Side-chain substitutions in a minibinder against a Bacillales helix-turn-helix regulator

A helical surface of small and branched hydrocarbon side chains, bordered by charged groups, poses a twofold problem: a binder must cover the nonpolar part without stranding the charges away from water. The site considered here, on a helix-turn-helix transcriptional regulator from Bacillales, was of this kind, and the binder was a helical protein of 86 residues. All structures and binding effects were predicted by a model, so experiments might show something different.

Target sequence: MAVTQKRTVRAKFKALRIAKGTQKKVAEDMGVTETTVRNLENGHSDPGVELVFGFANYFGVSVHDLWQDLEQKSAKRFTTQQNHYNA

Starting binder: MSEAVRRELVRQVRALREKLGLSAEVLQGITFFIRRGAVKNFDEFRDFFRRAIAAEIAETNLDGDRVKRESEKAIKRMRKAAKALQ

Each mutant was compared with its parent, the best binder so far, and substitutions were carried forward only where stated.

In p.Glu25Lys/p.Ala52Glu, the binder's Glu25 had rested against target Val9 and Ala11, while its Ala52 had grazed target Ile18. The mutant was predicted to bind much more weakly. No reliable bound structure emerged. The lysine may have been repelled by target Lys14, or the glutamate crowded against target Ile18, but the effects could not be separated.

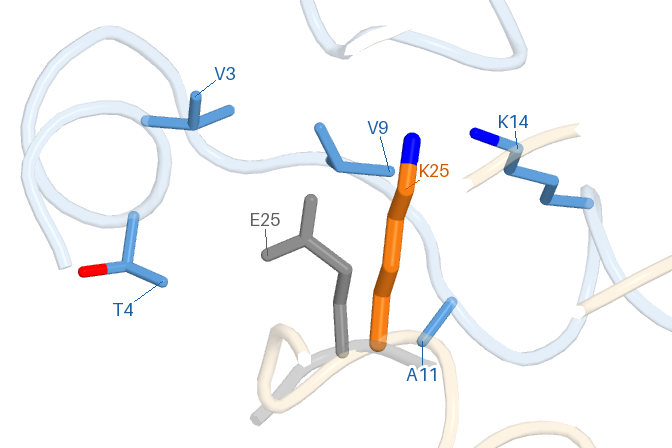
Binder p.Glu25Lys, laid onto the parent's pose, with the old side chain gray, the new one orange, and target residues including Val9, Ala11 and Lys14 blue. These views use one predicted model apiece and draw its polar contacts as dashes; only those that persist from model to model count as bonds in the text.

The mutant p.Glu25Asn/p.Arg66Glu replaced the same glutamate along with binder Arg66, which had no lasting contact with the target. Predicted affinity was essentially unchanged. The asparagine still lay against target Val9 and Ala11, suggesting that this contact needed no charge. Binder Arg51 gained a hydrogen bond to the backbone of target Ala19, while binder Arg36 lost contact with target Leu16.

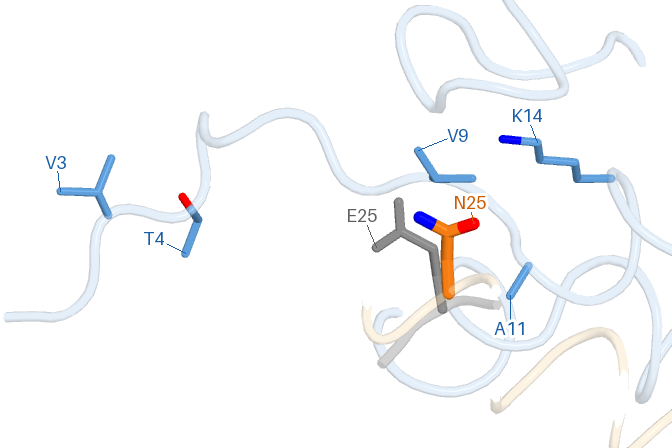
Binder p.Glu25Asn near target Val9, Ala11 and Lys14.

In p.Gly29Trp/p.Thr60Ile, the glycine in binder helix 2 had lightly touched target Ala11 and Ala15, and the threonine, in a loop, had made no steady contact. The pair was computed to be highly unfavorable, and the binder could not be placed with confidence. Glycine probably let the helices approach more closely than an indole ring would allow, although the loop substitution may have contributed.

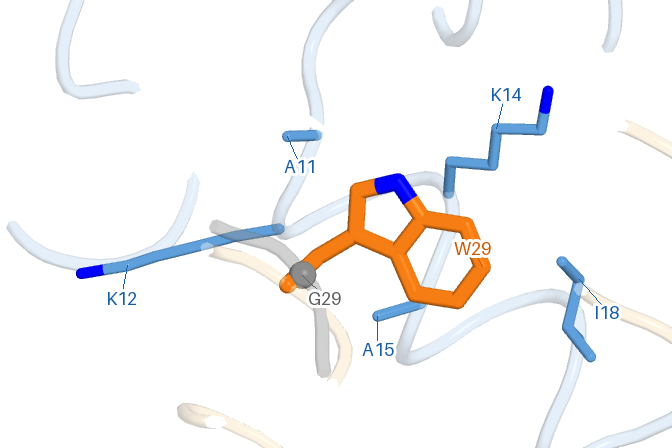
Binder p.Gly29Trp with target Ala11, Ala15 and their neighbors.

The substitution p.Phe48Ile removed a ring in binder helix 3 that had covered target Ala15, Ile18 and Ala19. Predicted affinity decreased. No dependable pose was obtained, but the shorter, branched isoleucine probably could not span that nonpolar patch.

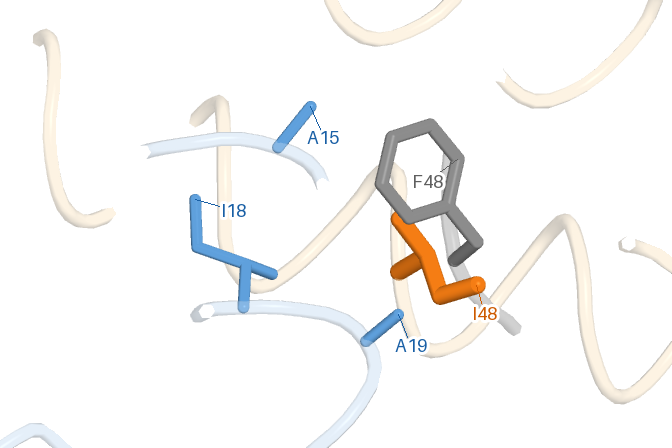
Binder p.Phe48Ile with target Ala15, Ile18 and Ala19.

With p.Glu59Gln, an amide replaced the carboxylate that had formed a salt bridge with target Lys14. This was predicted to destabilize the complex, and the binding geometry became uncertain. Because glutamine has nearly the same size as glutamate, the missing charge was the likely cause.

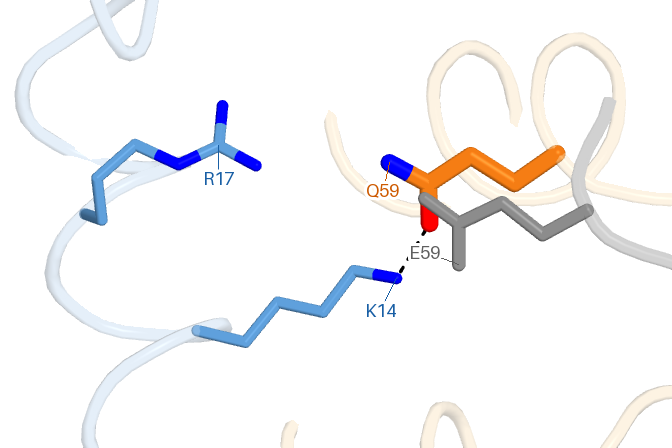
Binder p.Glu59Gln with target Lys14 and Arg17.

In p.Glu25Asn/p.Ala55Glu, the glutamate beside target Val9 and Ala11 was changed together with a helix 3 alanine that had just reached target Lys14 and Ile18. The mutant was predicted to bind much more tightly and became the parent. Binder Asn25 kept the old contacts, while binder Glu55 formed a salt bridge with target Arg17 and lay along target Ile18. These additions apparently outweighed the nearby like charge of target Glu41 and the loss of binder Arg51's packing against target Ile18. Position 55 was the likelier source of the gain, since p.Glu25Asn had brought none in its earlier pairing.

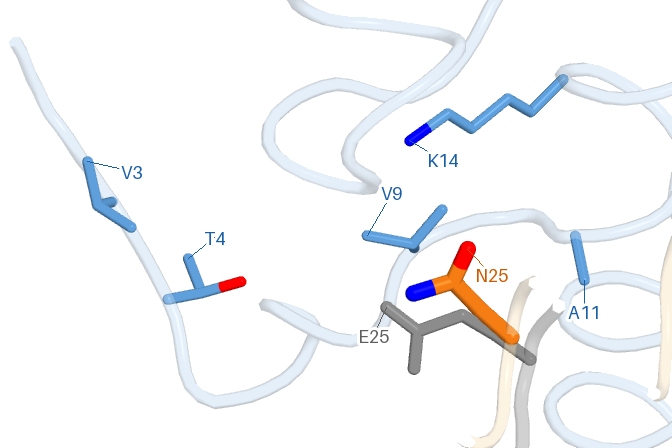
Binder p.Glu25Asn beside target Val9, Ala11 and Lys14.

The mutant p.Phe48Leu put leucine in place of the ring lying across target Ala15, Ile18 and Ala19. Predicted affinity decreased sharply, and no trustworthy complex was modelled. As with isoleucine, hydrophobicity alone seemed insufficient without the breadth of the ring.

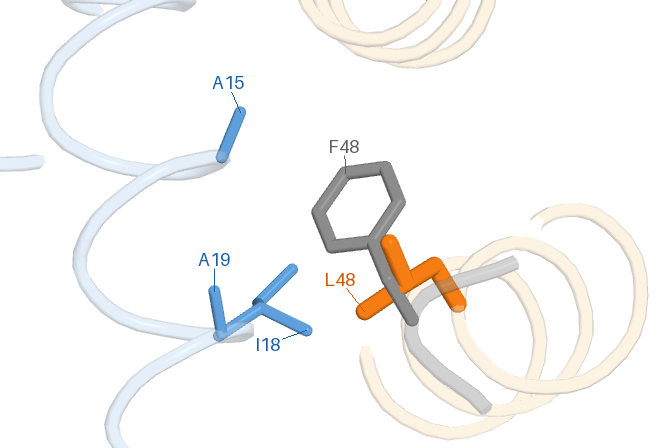
Binder p.Phe48Leu with target Ala15, Ile18 and Ala19.

In p.Phe48Val, the ring over that same patch gave way to a still smaller side chain. The mutant was predicted to bind more weakly. Valine retained contact with target Ala19 but no longer covered target Ala15 or Ile18, consistent with a need for reach. The contacts did not explain why leucine had cost more.

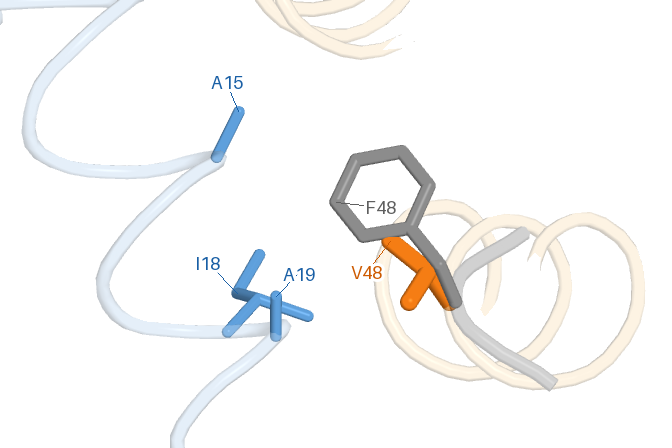
Binder p.Phe48Val with target Ala15, Ile18 and Ala19.

In p.Phe32Tyr/p.Arg51Asp, the phenylalanine had nestled among target Lys12, Leu16 and Asp65, and the arginine had donated a hydrogen bond to the backbone of target Ile18. Together the substitutions were predicted to destabilize the complex greatly, leaving its arrangement unresolved. Aspartate could not supply that hydrogen bond, and the tyrosine hydroxyl may have fitted poorly, but neither was tested alone.

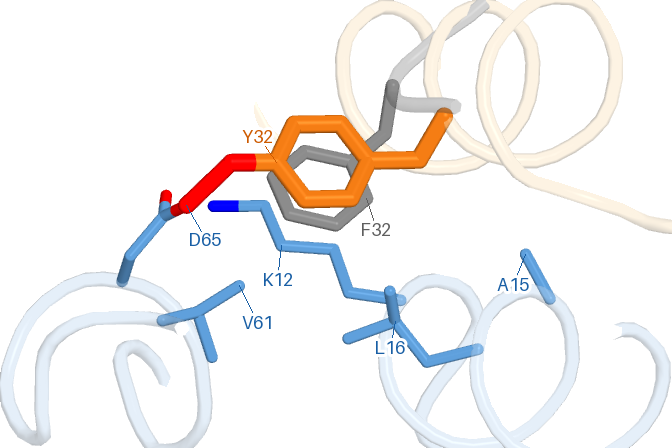
Binder p.Phe32Tyr with target Lys12, Ala15, Leu16, Val61 and Asp65.

The substitution p.Glu55His replaced the glutamate that paired with target Arg17 and leaned on target Ile18. It was computed to be strongly unfavorable. No convincing pose remained; a mostly neutral imidazole presumably could not reproduce the salt bridge and may have been awkward to accommodate.

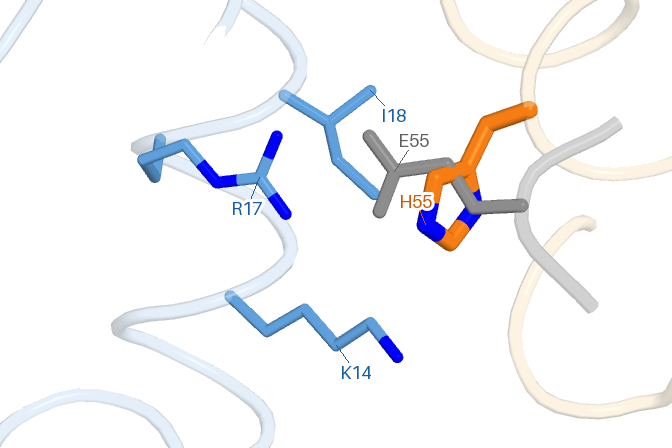
Binder p.Glu55His with target Lys14, Arg17 and Ile18.

The mutant p.Phe33Asp/p.Glu55Asp changed a ring resting on target Ala19 and shortened the acidic partner of target Arg17. Predicted affinity decreased steeply, with no reliable placement of the binder. A carboxylate at binder position 33 would have faced nonpolar surface, and the one at 55 may have fallen short of the arginine. Either could have accounted for the loss.

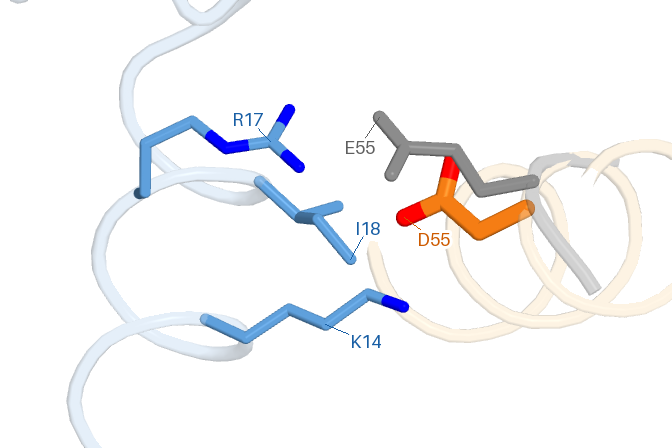
Binder p.Glu55Asp, laid onto the parent's pose, with target Lys14, Arg17 and Ile18.

In p.Thr31Ile/p.Glu55Ala, the threonine had made no persistent target contact, whereas the glutamate had engaged target Arg17 and Ile18. The mutant was predicted to bind more weakly. The new isoleucine also stayed clear of the target, and the alanine only brushed target Ile18. Loss of the glutamate's salt bridge and packing was the simplest explanation.

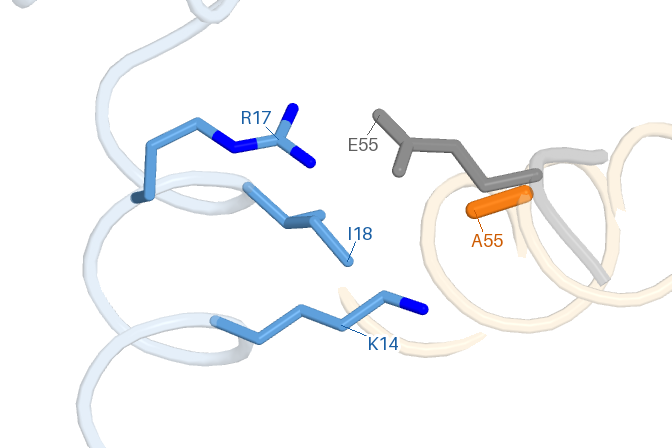
Binder p.Glu55Ala with target Lys14, Arg17 and Ile18.

The pair p.Arg51Leu/p.Glu55Asp altered both the hydrogen-bond donor to the backbone of target Ile18 and the partner of target Arg17. It was computed to be very unfavorable, and its contacts could not be assigned reliably. Leucine's side chain cannot donate a hydrogen bond, and aspartate has less reach than glutamate. Both mutants carrying binder Asp55 had fared badly, but each included another interface substitution, so its share remained uncertain.

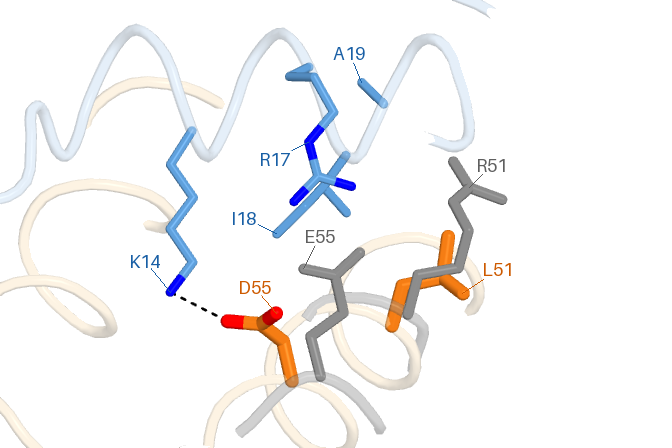
Binder p.Arg51Leu/p.Glu55Asp with target Lys14, Arg17, Ile18 and Ala19.

With p.Arg36Ala, binder helix 2 gave up an arginine that, in this parent, formed a salt bridge with target Asp65. Predicted affinity decreased. The alanine made no sustained contact, so the lost ion pair probably went uncompensated.

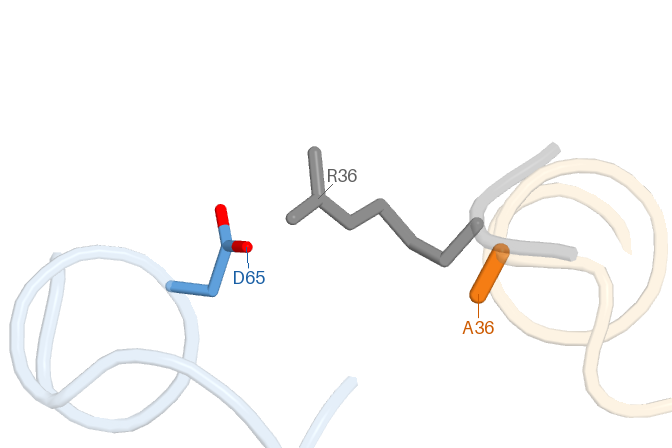
Binder p.Arg36Ala with target Asp65.

The substitution p.Asn25Glu returned glutamate to the position where asparagine touched target Val9 and Ala11. It was predicted to stabilize the complex and was kept. The glutamate packed against target Val9 alone, so direct contacts did not explain the gain. Longer-range attraction to this basic stretch of the target was plausible, although the reverse change had appeared neutral alongside p.Arg66Glu. The new parent differed from the start only by p.Ala55Glu, which isolated the predicted benefit of that substitution.

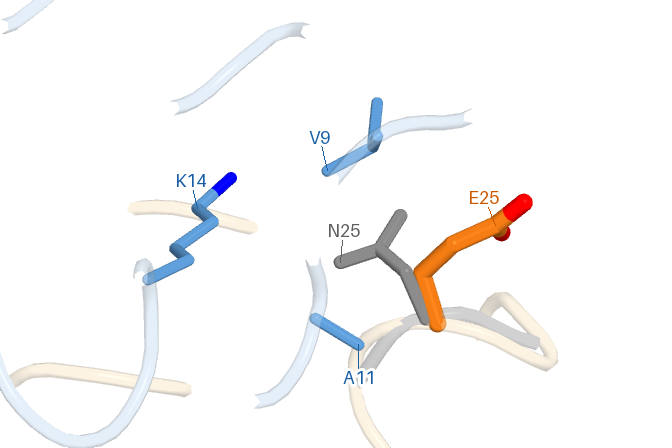
Binder p.Asn25Glu with target Val9, Ala11 and Lys14.

In p.Phe33Thr, a small, neutral side chain replaced the ring that sat against target Ala19. The mutant was predicted to bind more tightly and became the parent. Threonine only skimmed target Ala15, Leu16 and Ala19, but binder Phe32 gained packing with target Val61, and binder Ala52 with target Ile18. Binder Gln28 shifted from target Ala11 to Lys12. Removing bulk may have let the surfaces settle together, without the charge that aspartate had introduced here.

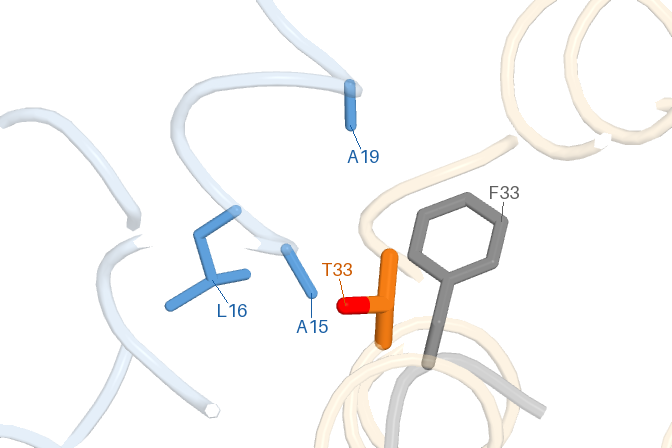
Binder p.Phe33Thr with target Ala15, Leu16 and Ala19.

The mutant p.Gln12Leu/p.Ser71Ala changed residues in binder helices 1 and 4, neither in regular contact with the target. It was computed to be about neutral. The replacements also stayed out of the interface, which probably explained the lack of effect.

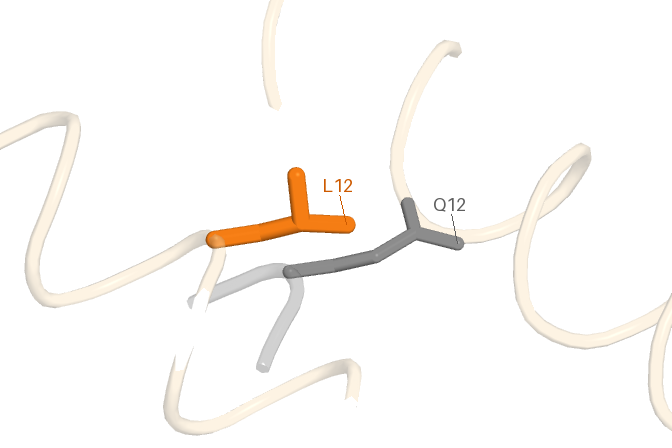
Binder p.Gln12Leu, with no target residue close enough to be drawn.

In p.Gln28Glu/p.Arg36Ala, the glutamine had lain against target Lys12, while the arginine had touched target Val61 and paired with target Asp65. Predicted affinity increased, and both substitutions were carried forward. Binder Glu28 remained against target Lys12, and binder Ala36 made only glancing contact with target Val61. An acid near the lysine may have improved the electrostatic match, although no salt bridge was modelled there. Since p.Arg36Ala alone had been unfavorable in an earlier parent, the glutamate may have outweighed its cost, or the arginine may have mattered less by this stage.

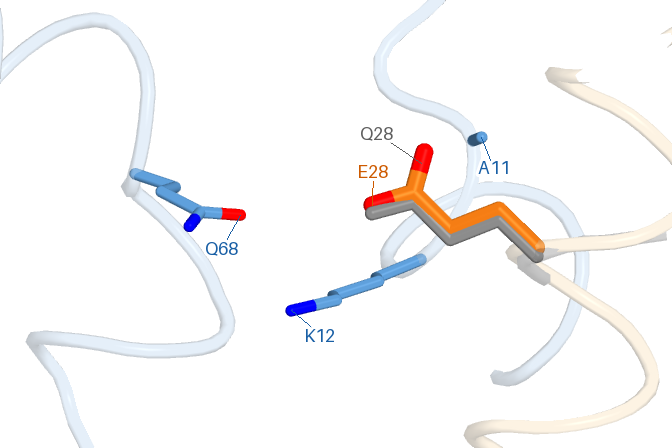
Binder p.Gln28Glu with target Ala11, Lys12 and Gln68.

The substitution p.Ile30Val trimmed a side chain in marginal contact with target Ala15. Predicted affinity stayed about the same, and the parent was retained. Valine touched that alanine just as lightly, while binder Glu28 added contact with target Ala11. The extra carbon of isoleucine apparently contributed little.

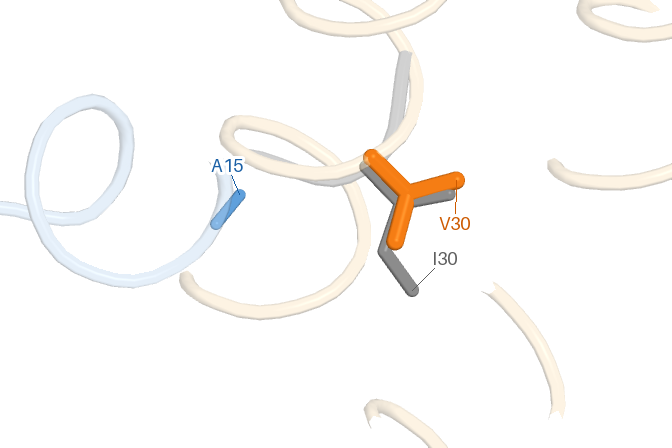
Binder p.Ile30Val with target Ala15.

The best design of the series carried p.Gln28Glu/p.Phe33Thr/p.Arg36Ala/p.Ala55Glu. It was predicted to bind much more tightly than the starting binder, and its interface was modelled with confidence.

Final binder: MSEAVRRELVRQVRALREKLGLSAEVLEGITFTIRAGAVKNFDEFRDFFRRAIAEEIAETNLDGDRVKRESEKAIKRMRKAAKALQ

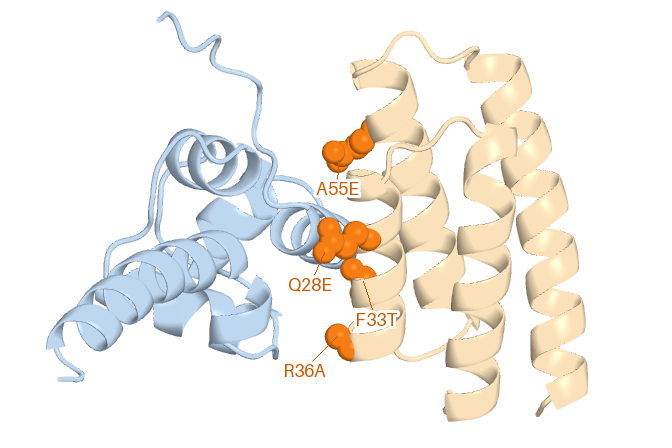
The final complex, with the target pale blue, the binder pale orange, and side chains that differ from the start as orange spheres.

Overall, the predictions favored an aromatic center bordered by acids. Binder Phe48 spanned target Ala15, Ile18 and Ala19, and binder Phe32 sat among target Lys12, Leu16, Val61 and Asp65. Along helix 3, binder Glu55 and Glu59 paired with target Arg17 and Lys14, respectively, while binder Arg51 donated hydrogen bonds to the target backbone at Ile18 and Ala19. A small, neutral threonine was preferred to phenylalanine at binder position 33, and glutamate to asparagine at 25. Support for glutamate at 28 and for very small residues at 29 and 52 came only from paired substitutions, and the best design managed without the arginine at 36.

The predictions argued most directly against aliphatic replacements for binder Phe48 and against removing the charge at binder position 55 or 59. Less certainly, because they came in pairs, they also disfavored lysine at 25, bulk at 29, tyrosine at 32, acids at 33 or 52, loss of the donor at 51, and the shorter aspartate at 55.